Fitting an antibody to a Mesorhizobium DUF995 protein

How do you cover greasy side chains while satisfying a nearby arginine, asparagine and tyrosine? That was the problem posed by this site on a DUF995 domain-containing protein from Mesorhizobium. Every structure and outcome here was computed, and none was confirmed by experiment.

Our target: MAVFLLASTAPSHAESYSNLQGKGYETGKLSRGASGSLGWFVSNGEKKYFCRMRVGVAYVGNTGMVAFTSSGRQIPADRKVYENYTGGPDPSIPQLSDLKAGKPNARDVGSCGPAK

Our starting antibody Fv: VH: QVQLVESGGGVVRPGRSLRLSCAASGFDLSLYNMNWVRQAPGKGLEWVAYINDEGDEKYYRDSVKGRFTISRDDSKNTLYLQMNSLRTEDTAVYYCARDNVIVGKGGEFIYIIYVWGLGTTVTVSS VL: DIVMTQSPLSLSVTPGEPASISCRSSQSLLYSDRDNLLDWYLQKPGHSPQLLIYLVPYRLSGVPDRFSGSGSGTEYTLKISRVEAEDVGVYYCMQSLQYPYTFGQGTKLEIK

Co-folded model of the target and the binder:
Amino acid sequence: MAVFLLASTAPSHAESYSNLQGKGYETGKLSRGASGSLGWFVSNGEKKYFCRMRVGVAYVGNTGMVAFTSSGRQIPADRKVYENYTGGPDPSIPQLSDLKAGKPNARDVGSCGPAK
Amino acid sequence: QVQLVESGGGVVRPGRSLRLSCAASGFDLSLYNMNWVRQAPGKGLEWVAYINDEGDEKYYRDSVKGRFTISRDDSKNTLYLQMNSLRTEDTAVYYCARDNVIVGKGGEFIYIIYVWGLGTTVTVSS
Amino acid sequence: DIVMTQSPLSLSVTPGEPASISCRSSQSLLYSDRDNLLDWYLQKPGHSPQLLIYLVPYRLSGVPDRFSGSGSGTEYTLKISRVEAEDVGVYYCMQSLQYPYTFGQGTKLEIK
């Protein structure tokens, strides 16, 4: 009897960041992956992933803000001007210090792919 | 405190050259696109030149193209305007001006001219 | 080049009365179907220009709420609901949609 391919939910060869955290993987400091994009190495000591950053803007302390280019270069932005334009403080915007320290929220993290 | 201070203005004859400097303090110039804007005596504002933060994209108003060169030395936190072949119509107060970035509603970068220098006066007369 | 046309070029206002300044562009200043790249500046006598309104209608922090910007596309208005002595100076609209950036001719506001 021939067995044909069944459509399945393809497991991403990119893992979700939340899933990796749930499996006890630890997030390293902000760095650049093989492609040059910003993100985090996420590892359990045996397997290692690179999880891309998905952040357009970040707060800097109480008064500052940076915007990220597509290449991950930081451009200072006026926080008051931005918040006036967007309608006020946005608690979903991460702190740059948290991103750098390997403490992003799940929303700040994009796809995770295998890394060596 | 964020500040821009221009210098290098003066009185010169037509055909001569001047180099304006704009000293930035309170921020890292290397992170910002910069402009020169001028104002002739009793007249309105006129945009002159632009340079991006990386220094590889420059724009000029037509009346100065080929005569003026905008440049930056980020190690000195200083913007420059080299003005060659000066004409009487170049007589003006020259301001340097810094863009601020806004992330637009679609995620694009929008630039607004937000910080202005004090101005330096250039007079071109015979 | 985008031509910016202001009206009136001079305005004399009794303190406490409103003022209105019109700015018209030779082409639409709408960017990405979302943002009008039209800014308003005030140059007080003897001073550098200062930003009041950016990407109409957004007012810069610290600018009094008696200043408001409106309009879209090719027609824009700056309004001052109650003119004060400190509002004296020359008002400029500017487009930043494309190079060269261009200003209106300026509107001189004076107190009667």
């Amino acid at each position: 009897m021939a067995v044909f391919l069944l459509a399945s939910t393809a497991p991403s060869h990119a893992e979700s960041y939340s899933n990796l955290q749930g499996k006890g993987y630890e997030t390293g400091k902000l760095s650049r992956g093989a492609s040059g994009s910003l993100g985090w190495f996420v590892s359990n000591g045996e397997k290692k992933y690179f999880c891309r950053m998905r952040v357009g803007v970040a707060y800097v302390g109480n008064t500052g803000m940076v915007a990220f280019t597509s290449s991950g270069r930081q451009i200072p932005a006026d926080r008051k001007v931005y918040e006036n334009y967007t309608g006020g403080p946005d608690p979903s915007i991460p702190q740059l210090s948290d991103l750098k320290a390997g403490k992003p929220n799940a929303r700040d993290v994009g796809s995770c792919g295998p890394a060596k | 405190q964020v500040q821009l201070v221009e210098s290098g203005g003066g009185v010169v004859r037509p055909g001569r050259s001047l180099r304006l400097s704009c000293a930035a303090s309170g921020f890292d110039l290397s992170l910002y696109n910069m402009n020169w804007v001028r104002q002739a005596p009793g007249k309105g504002l006129e945009w002159v030149a632009y340079i991006n933060d990386e220094g590889d994209e420059k724009y000029y108003r037509d009346s100065v193209k080929g005569r003026f060169t905008i440049s930056r030395d980020d190690s000195k936190n200083t913007l420059y305007l080299q003005m060659n072949s000066l004409r009487t119509e170049d007589t003006a107060v020259y301001y340097c001006a810094r863009d601020n970035v806004i992330v637009g509603k679609g995620g694009e970068f929008i630039y607004i001219i937000y910080v202005w220098g004090l101005g330096t006066t250039v007079t071109v007369s015979s | 080049d985008i031509v910016m046309t202001q009206s009136p070029l001079s305005l004399s206002v009794t303190p406490g009365e409103p003022a209105s300044i019109s700015c018209r562009s030779s082409q639409s200043l709408l960017y990405s179907d979302r943002d009008n790249l039209l800014d308003w500046y005030l140059q007080k006598p003897g001073h550098s220009p200062q930003l009041l309104i950016y990407l109409v209608p957004y007012r810069l922090s610290g600018v009094p709420d008696r200043f408001s910007g409106s309009g879209s596309g090719t027609e824009y208005t700056l309004k001052i609901s109650r003119v004060e002595a400190e509002d004296v100076g020359v008002y400029y609209c500017m487009q930043s949609l494309q190079y060269p950036y261009t200003f209106g001719q300026g509107t001189k506001l004076e107190i009667k």

With each chain numbered sequentially, let me set the scene. The heavy chain met target strand residues, including Arg73, Ile75 and Pro76, while both chains reached a target helix bearing Val81, Asn84 and Tyr85.

1. It was through heavy-chain p.Val101Trp that the binder was first modified, and its predicted affinity fell. The valine, in CDR-H3, had rested against target Ile75. With tryptophan, the complex could not be modelled reliably, so crowding by the large ring was only a guess. The valine stayed.

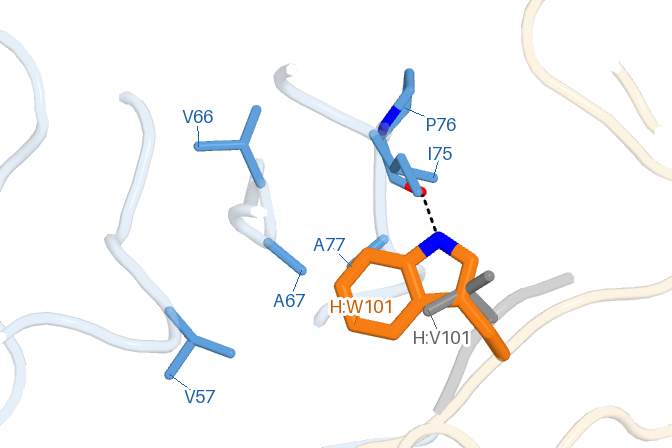
Heavy-chain p.Val101Trp, old side chain gray and new orange, with target residues including Ile75, Pro76 and Ala77 in blue. Here and below, any dashes link polar atoms that lie close in one sampled model; the discussion ignores those that don't recur across predictions.

2. The heavy-chain p.Lys105Arg/p.Glu108Asp replacements greatly boosted predicted affinity, and this mutant became the parent sequence. In CDR-H3, Lys105 had made a backbone hydrogen bond to target Tyr85 and packed against it, whereas arginine only grazed target Tyr85 and Thr86. Neither acid at position 108 made steady contact, and heavy-chain Phe109 left target Ile75. The contacts did not explain the gain, and neither replacement was tested alone.

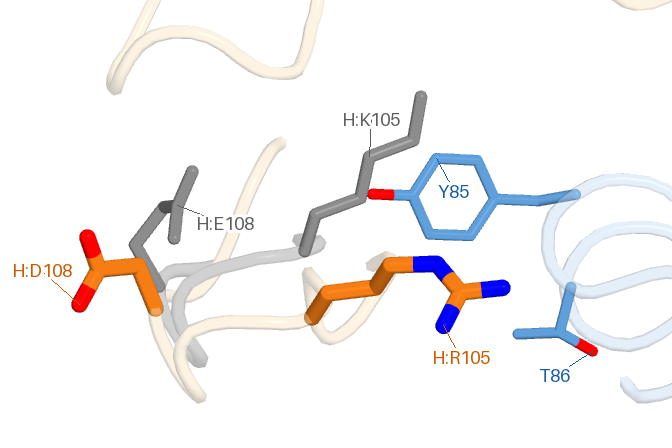
Heavy-chain p.Lys105Arg/p.Glu108Asp with target Tyr85 and Thr86.

3. As long as heavy-chain p.Ile102Val was included, the binder was predicted to underperform the parent sequence badly. This CDR-H3 isoleucine had lain against target Val81 and Tyr85. Valine, just one carbon smaller, gave no dependable pose, suggesting that the extra reach mattered.

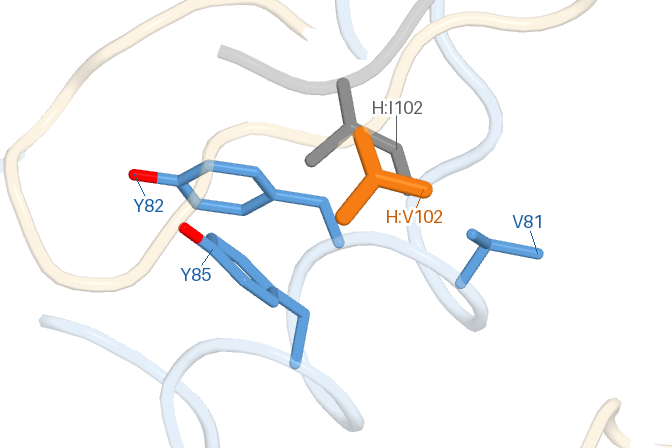
Heavy-chain p.Ile102Val, overlaid on the earlier pose, with target Val81, Tyr82 and Tyr85.

4. For the light-chain p.Asp35Ile/p.Ser61Leu mutant, modelled binding was far worse. Isoleucine in CDR-L1 kept the aspartate's packing against target Tyr85 but could not supply its hydrogen bond. Position 61, in CDR-L2, merely brushed target Lys80 either way, and heavy-chain packing against target Arg73 and Thr69 was lost. The missing bond was a plausible cause, though not an isolated one.

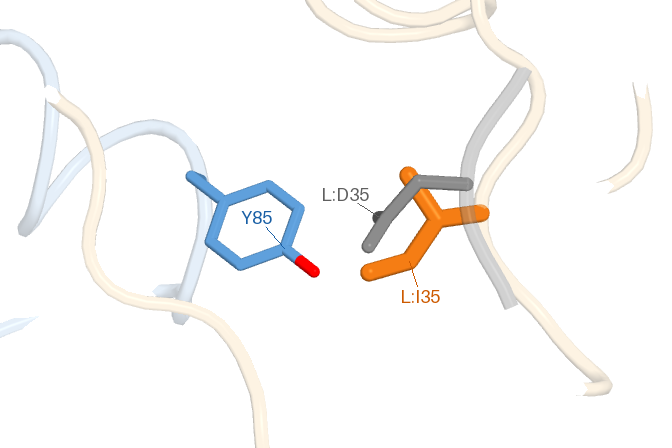
Light-chain p.Asp35Ile with target Tyr85.

5. Heavy-chain p.Tyr32Phe/light-chain p.Tyr54Val modified the binder next, and its computed affinity fell steeply. Either ring at position 32, in CDR-H1, sat against target Pro76. Light-chain Tyr54, a framework residue, had hydrogen-bonded to target Asn84 and the backbone of target Val81, while also packing against Val81. Valine kept only the packing. The binder shifted, gaining backbone hydrogen bonds elsewhere but losing the salt bridge from heavy-chain Glu54 to target Arg73.

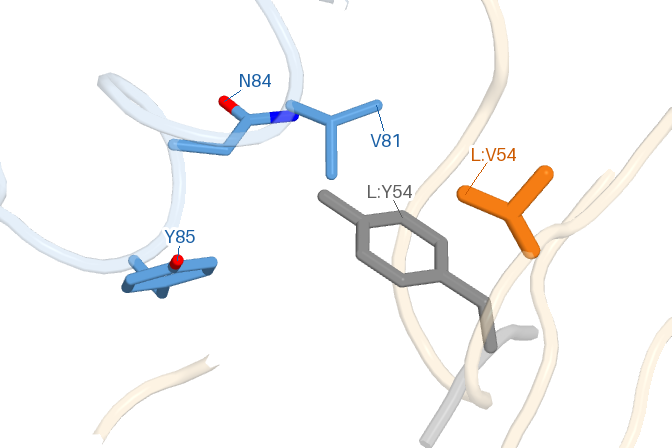
Light-chain p.Tyr54Val with target Val81, Asn84 and Tyr85.

6. The light-chain p.Tyr54Thr/p.Arg59Asn replacements severely compromised predicted affinity. Threonine hardly reached target Val81 and made neither of the tyrosine's hydrogen bonds, while position 59, in CDR-L2, lost its backbone hydrogen bond to target Asn84. Again the pose moved. A hydroxyl on so short a side chain apparently could not stand in for tyrosine's, although either replacement could have caused the drop.

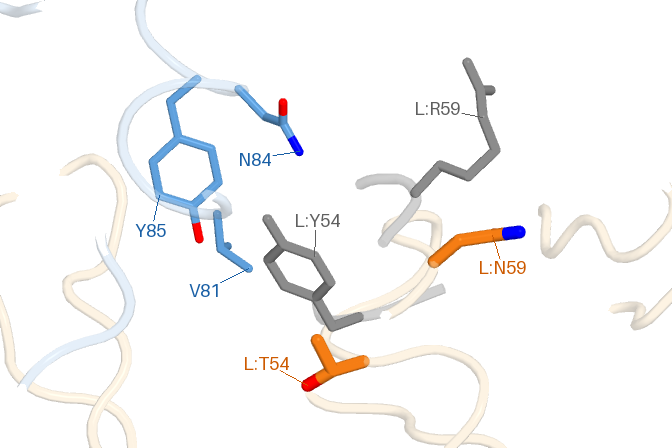
Light-chain p.Tyr54Thr/p.Arg59Asn with target Val81, Asn84 and Tyr85.

7. With light-chain p.Tyr54Met included, the binder was expected to trail the parent sequence by a wide margin. Methionine still lay against target Val81, but both hydrogen bonds vanished, the pose shifted, and light-chain Asp35 stopped packing against target Tyr85. Here the position changed alone, so we could infer that greasy contact was not enough.

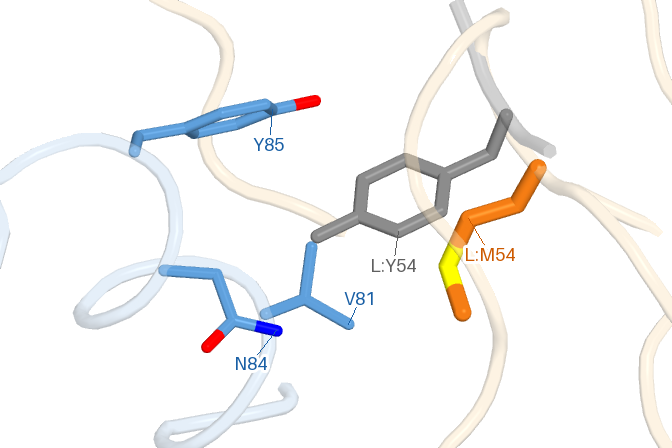
Light-chain p.Tyr54Met with target Val81, Asn84 and Tyr85.

8. For the heavy-chain p.Tyr32Gln/light-chain p.Tyr54Trp mutant, predicted binding was much weaker. The first tyrosine had covered target Pro76, and the second had held target Val81 and Asn84. No trustworthy arrangement emerged without them, so the contacts could not tell us which replacement did the harm.

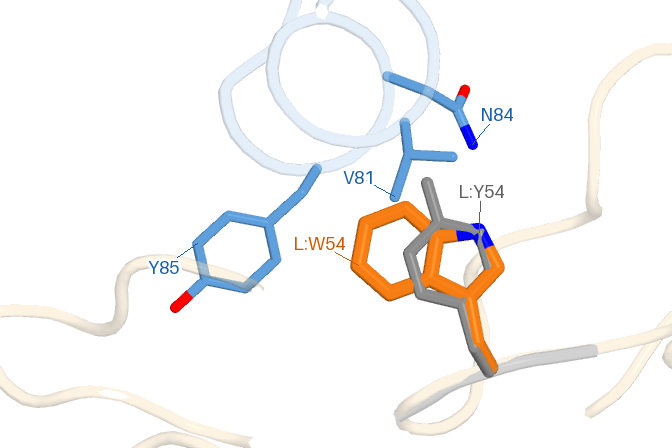
Light-chain p.Tyr54Trp, overlaid on the earlier pose, with target Val81, Asn84 and Tyr85.

9. It was through heavy-chain p.Ser30Thr that the binder changed next, and its predicted affinity held about steady. The CDR-H1 serine had only skimmed target Arg73, and threonine made no lasting contact. Presumably little was at stake at this edge, and the serine stayed.

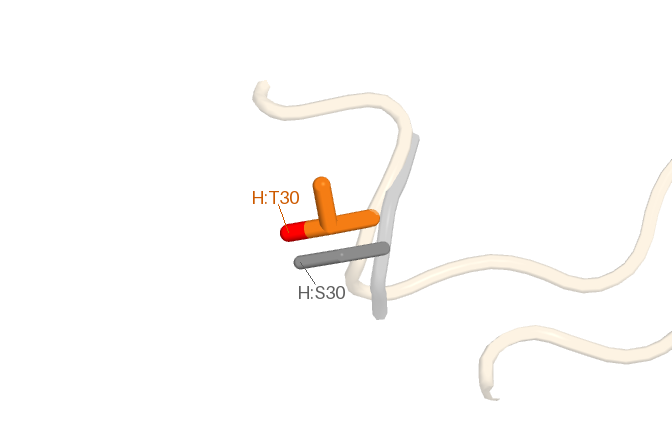
Heavy-chain p.Ser30Thr, with no target residue near enough to draw.

10. The light-chain p.Asp35Ser replacement sharply reduced computed affinity. Serine preserved the hydrogen bond to target Tyr85 but gave up the packing, the reverse of what we saw with isoleucine. Perhaps the site needed both contacts together, or perhaps it needed aspartate's charge.

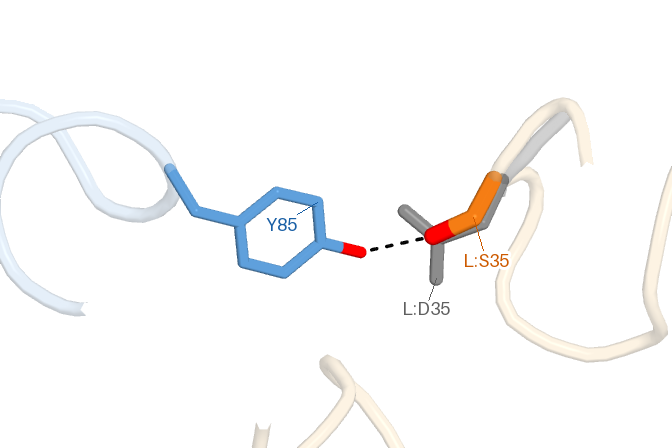
Light-chain p.Asp35Ser with target Tyr85.

11. As long as it carried light-chain p.Leu55Ile/p.Ser61Lys, the binder was predicted to fall far short of the parent sequence. In CDR-L2, leucine had nestled against target Tyr85, which isoleucine scarcely met, and lysine lost the serine's faint contact with target Lys80. Some heavy-chain contacts also rearranged. Altered branching or repulsion between lysines might have contributed, but the two could not be separated.

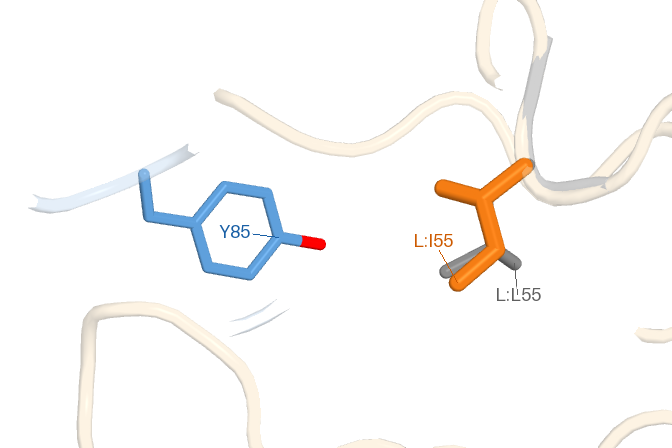
Light-chain p.Leu55Ile with target Tyr85, the old binder overlaid on the new pose.

12. For the heavy-chain p.Val101Ala mutant, modelled binding was far poorer. In the parent sequence, this valine leaned on target Ala77, and with alanine the binder could not be placed with confidence. Recall that tryptophan had also lost, so the position seemed to suit a medium-sized side chain.

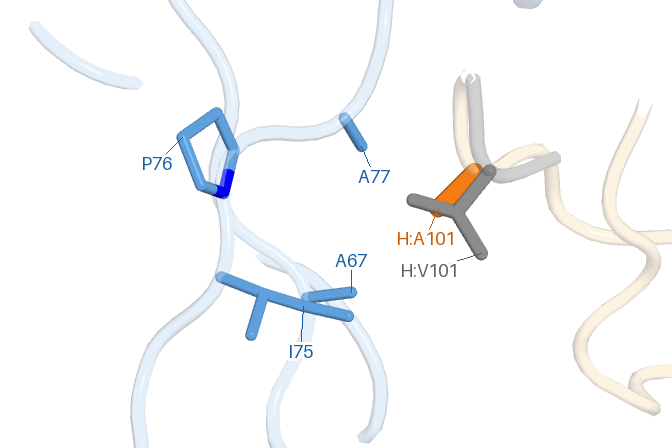
Heavy-chain p.Val101Ala with target Ala67, Ile75, Pro76 and Ala77.

13. Through heavy-chain p.Glu54Tyr/light-chain p.Tyr54Phe the binder was modified again, and its predicted affinity plunged. In CDR-H2, tyrosine kept the glutamate's packing against target Arg73 but forfeited the salt bridge. The light-chain phenylalanine lay against target Val81 and Tyr85 without the former hydrogen bonds. Packing apparently could not make up for the polar contacts, though neither loss was isolated.

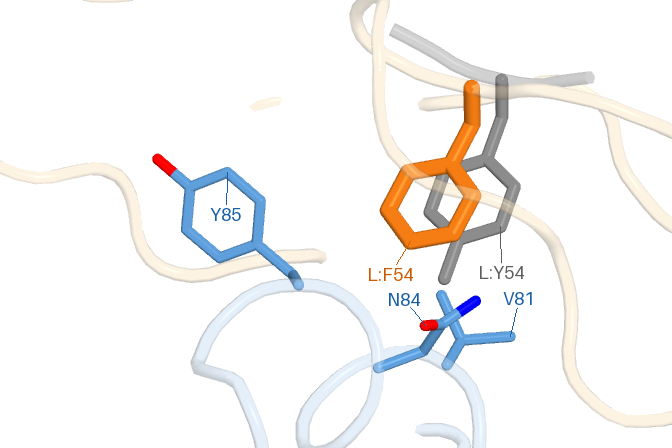
Light-chain p.Tyr54Phe with target Val81, Asn84 and Tyr85.

14. The heavy-chain p.Tyr114Leu replacement boosted predicted affinity and was kept. This CDR-H3 tyrosine had made only glancing contact with target Asp78. Leucine packed against that residue, and heavy-chain Asn100 gained a hydrogen bond to its backbone. The smaller side chain may have let the loop settle closer.

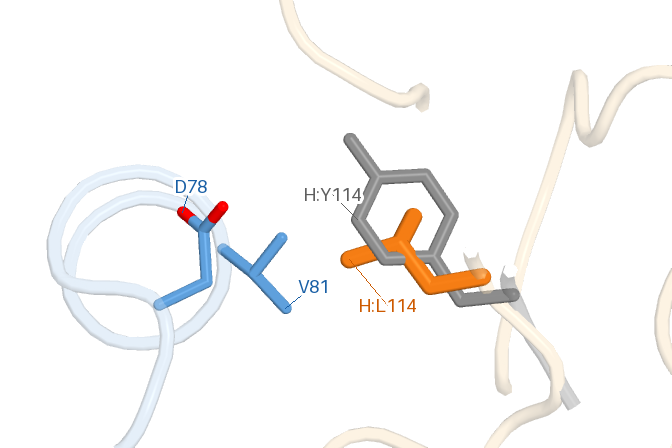
Heavy-chain p.Tyr114Leu with target Asp78 and Val81.

So the best design carried heavy-chain p.Lys105Arg/p.Glu108Asp/p.Tyr114Leu and was predicted to bind far better than the start. In its confidently modelled interface, heavy-chain Arg105 now packed against target Tyr85 and hydrogen-bonded to its backbone.

Our final sequence: VH: QVQLVESGGGVVRPGRSLRLSCAASGFDLSLYNMNWVRQAPGKGLEWVAYINDEGDEKYYRDSVKGRFTISRDDSKNTLYLQMNSLRTEDTAVYYCARDNVIVGRGGDFIYIILVWGLGTTVTVSS VL: DIVMTQSPLSLSVTPGEPASISCRSSQSLLYSDRDNLLDWYLQKPGHSPQLLIYLVPYRLSGVPDRFSGSGSGTEYTLKISRVEAEDVGVYYCMQSLQYPYTFGQGTKLEIK

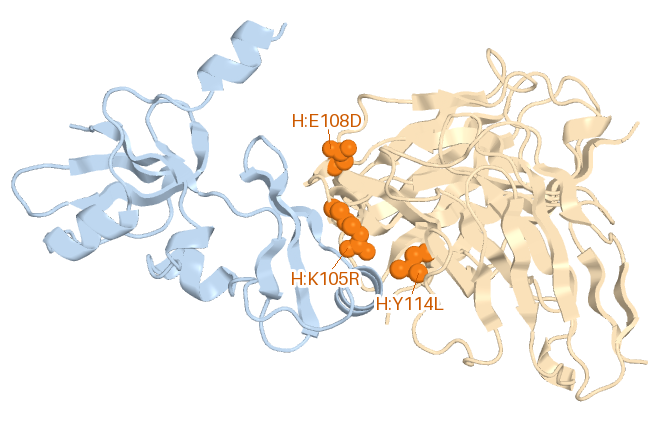
The whole final complex, target pale blue and binder pale orange, with side chains that differ from the start as orange spheres.

What, then, did this target want? Around its helix, the predictions favored side chains that both packed and hydrogen-bonded: light-chain Tyr54 for target Val81 and Asn84, and light-chain Asp35 for target Tyr85. They also favored well-fitted aliphatic residues at heavy-chain Val101, Ile102 and Leu114, and heavy-chain Arg105 and Asp108 as a pair. Light-chain Leu55 and an acidic heavy-chain Glu54 facing target Arg73 looked worth keeping, on evidence from double mutants only. The changes to avoid, by these predictions, were resizing heavy-chain Val101, shortening heavy-chain Ile102, and settling for packing or hydrogen bonding alone where a light-chain residue had supplied both.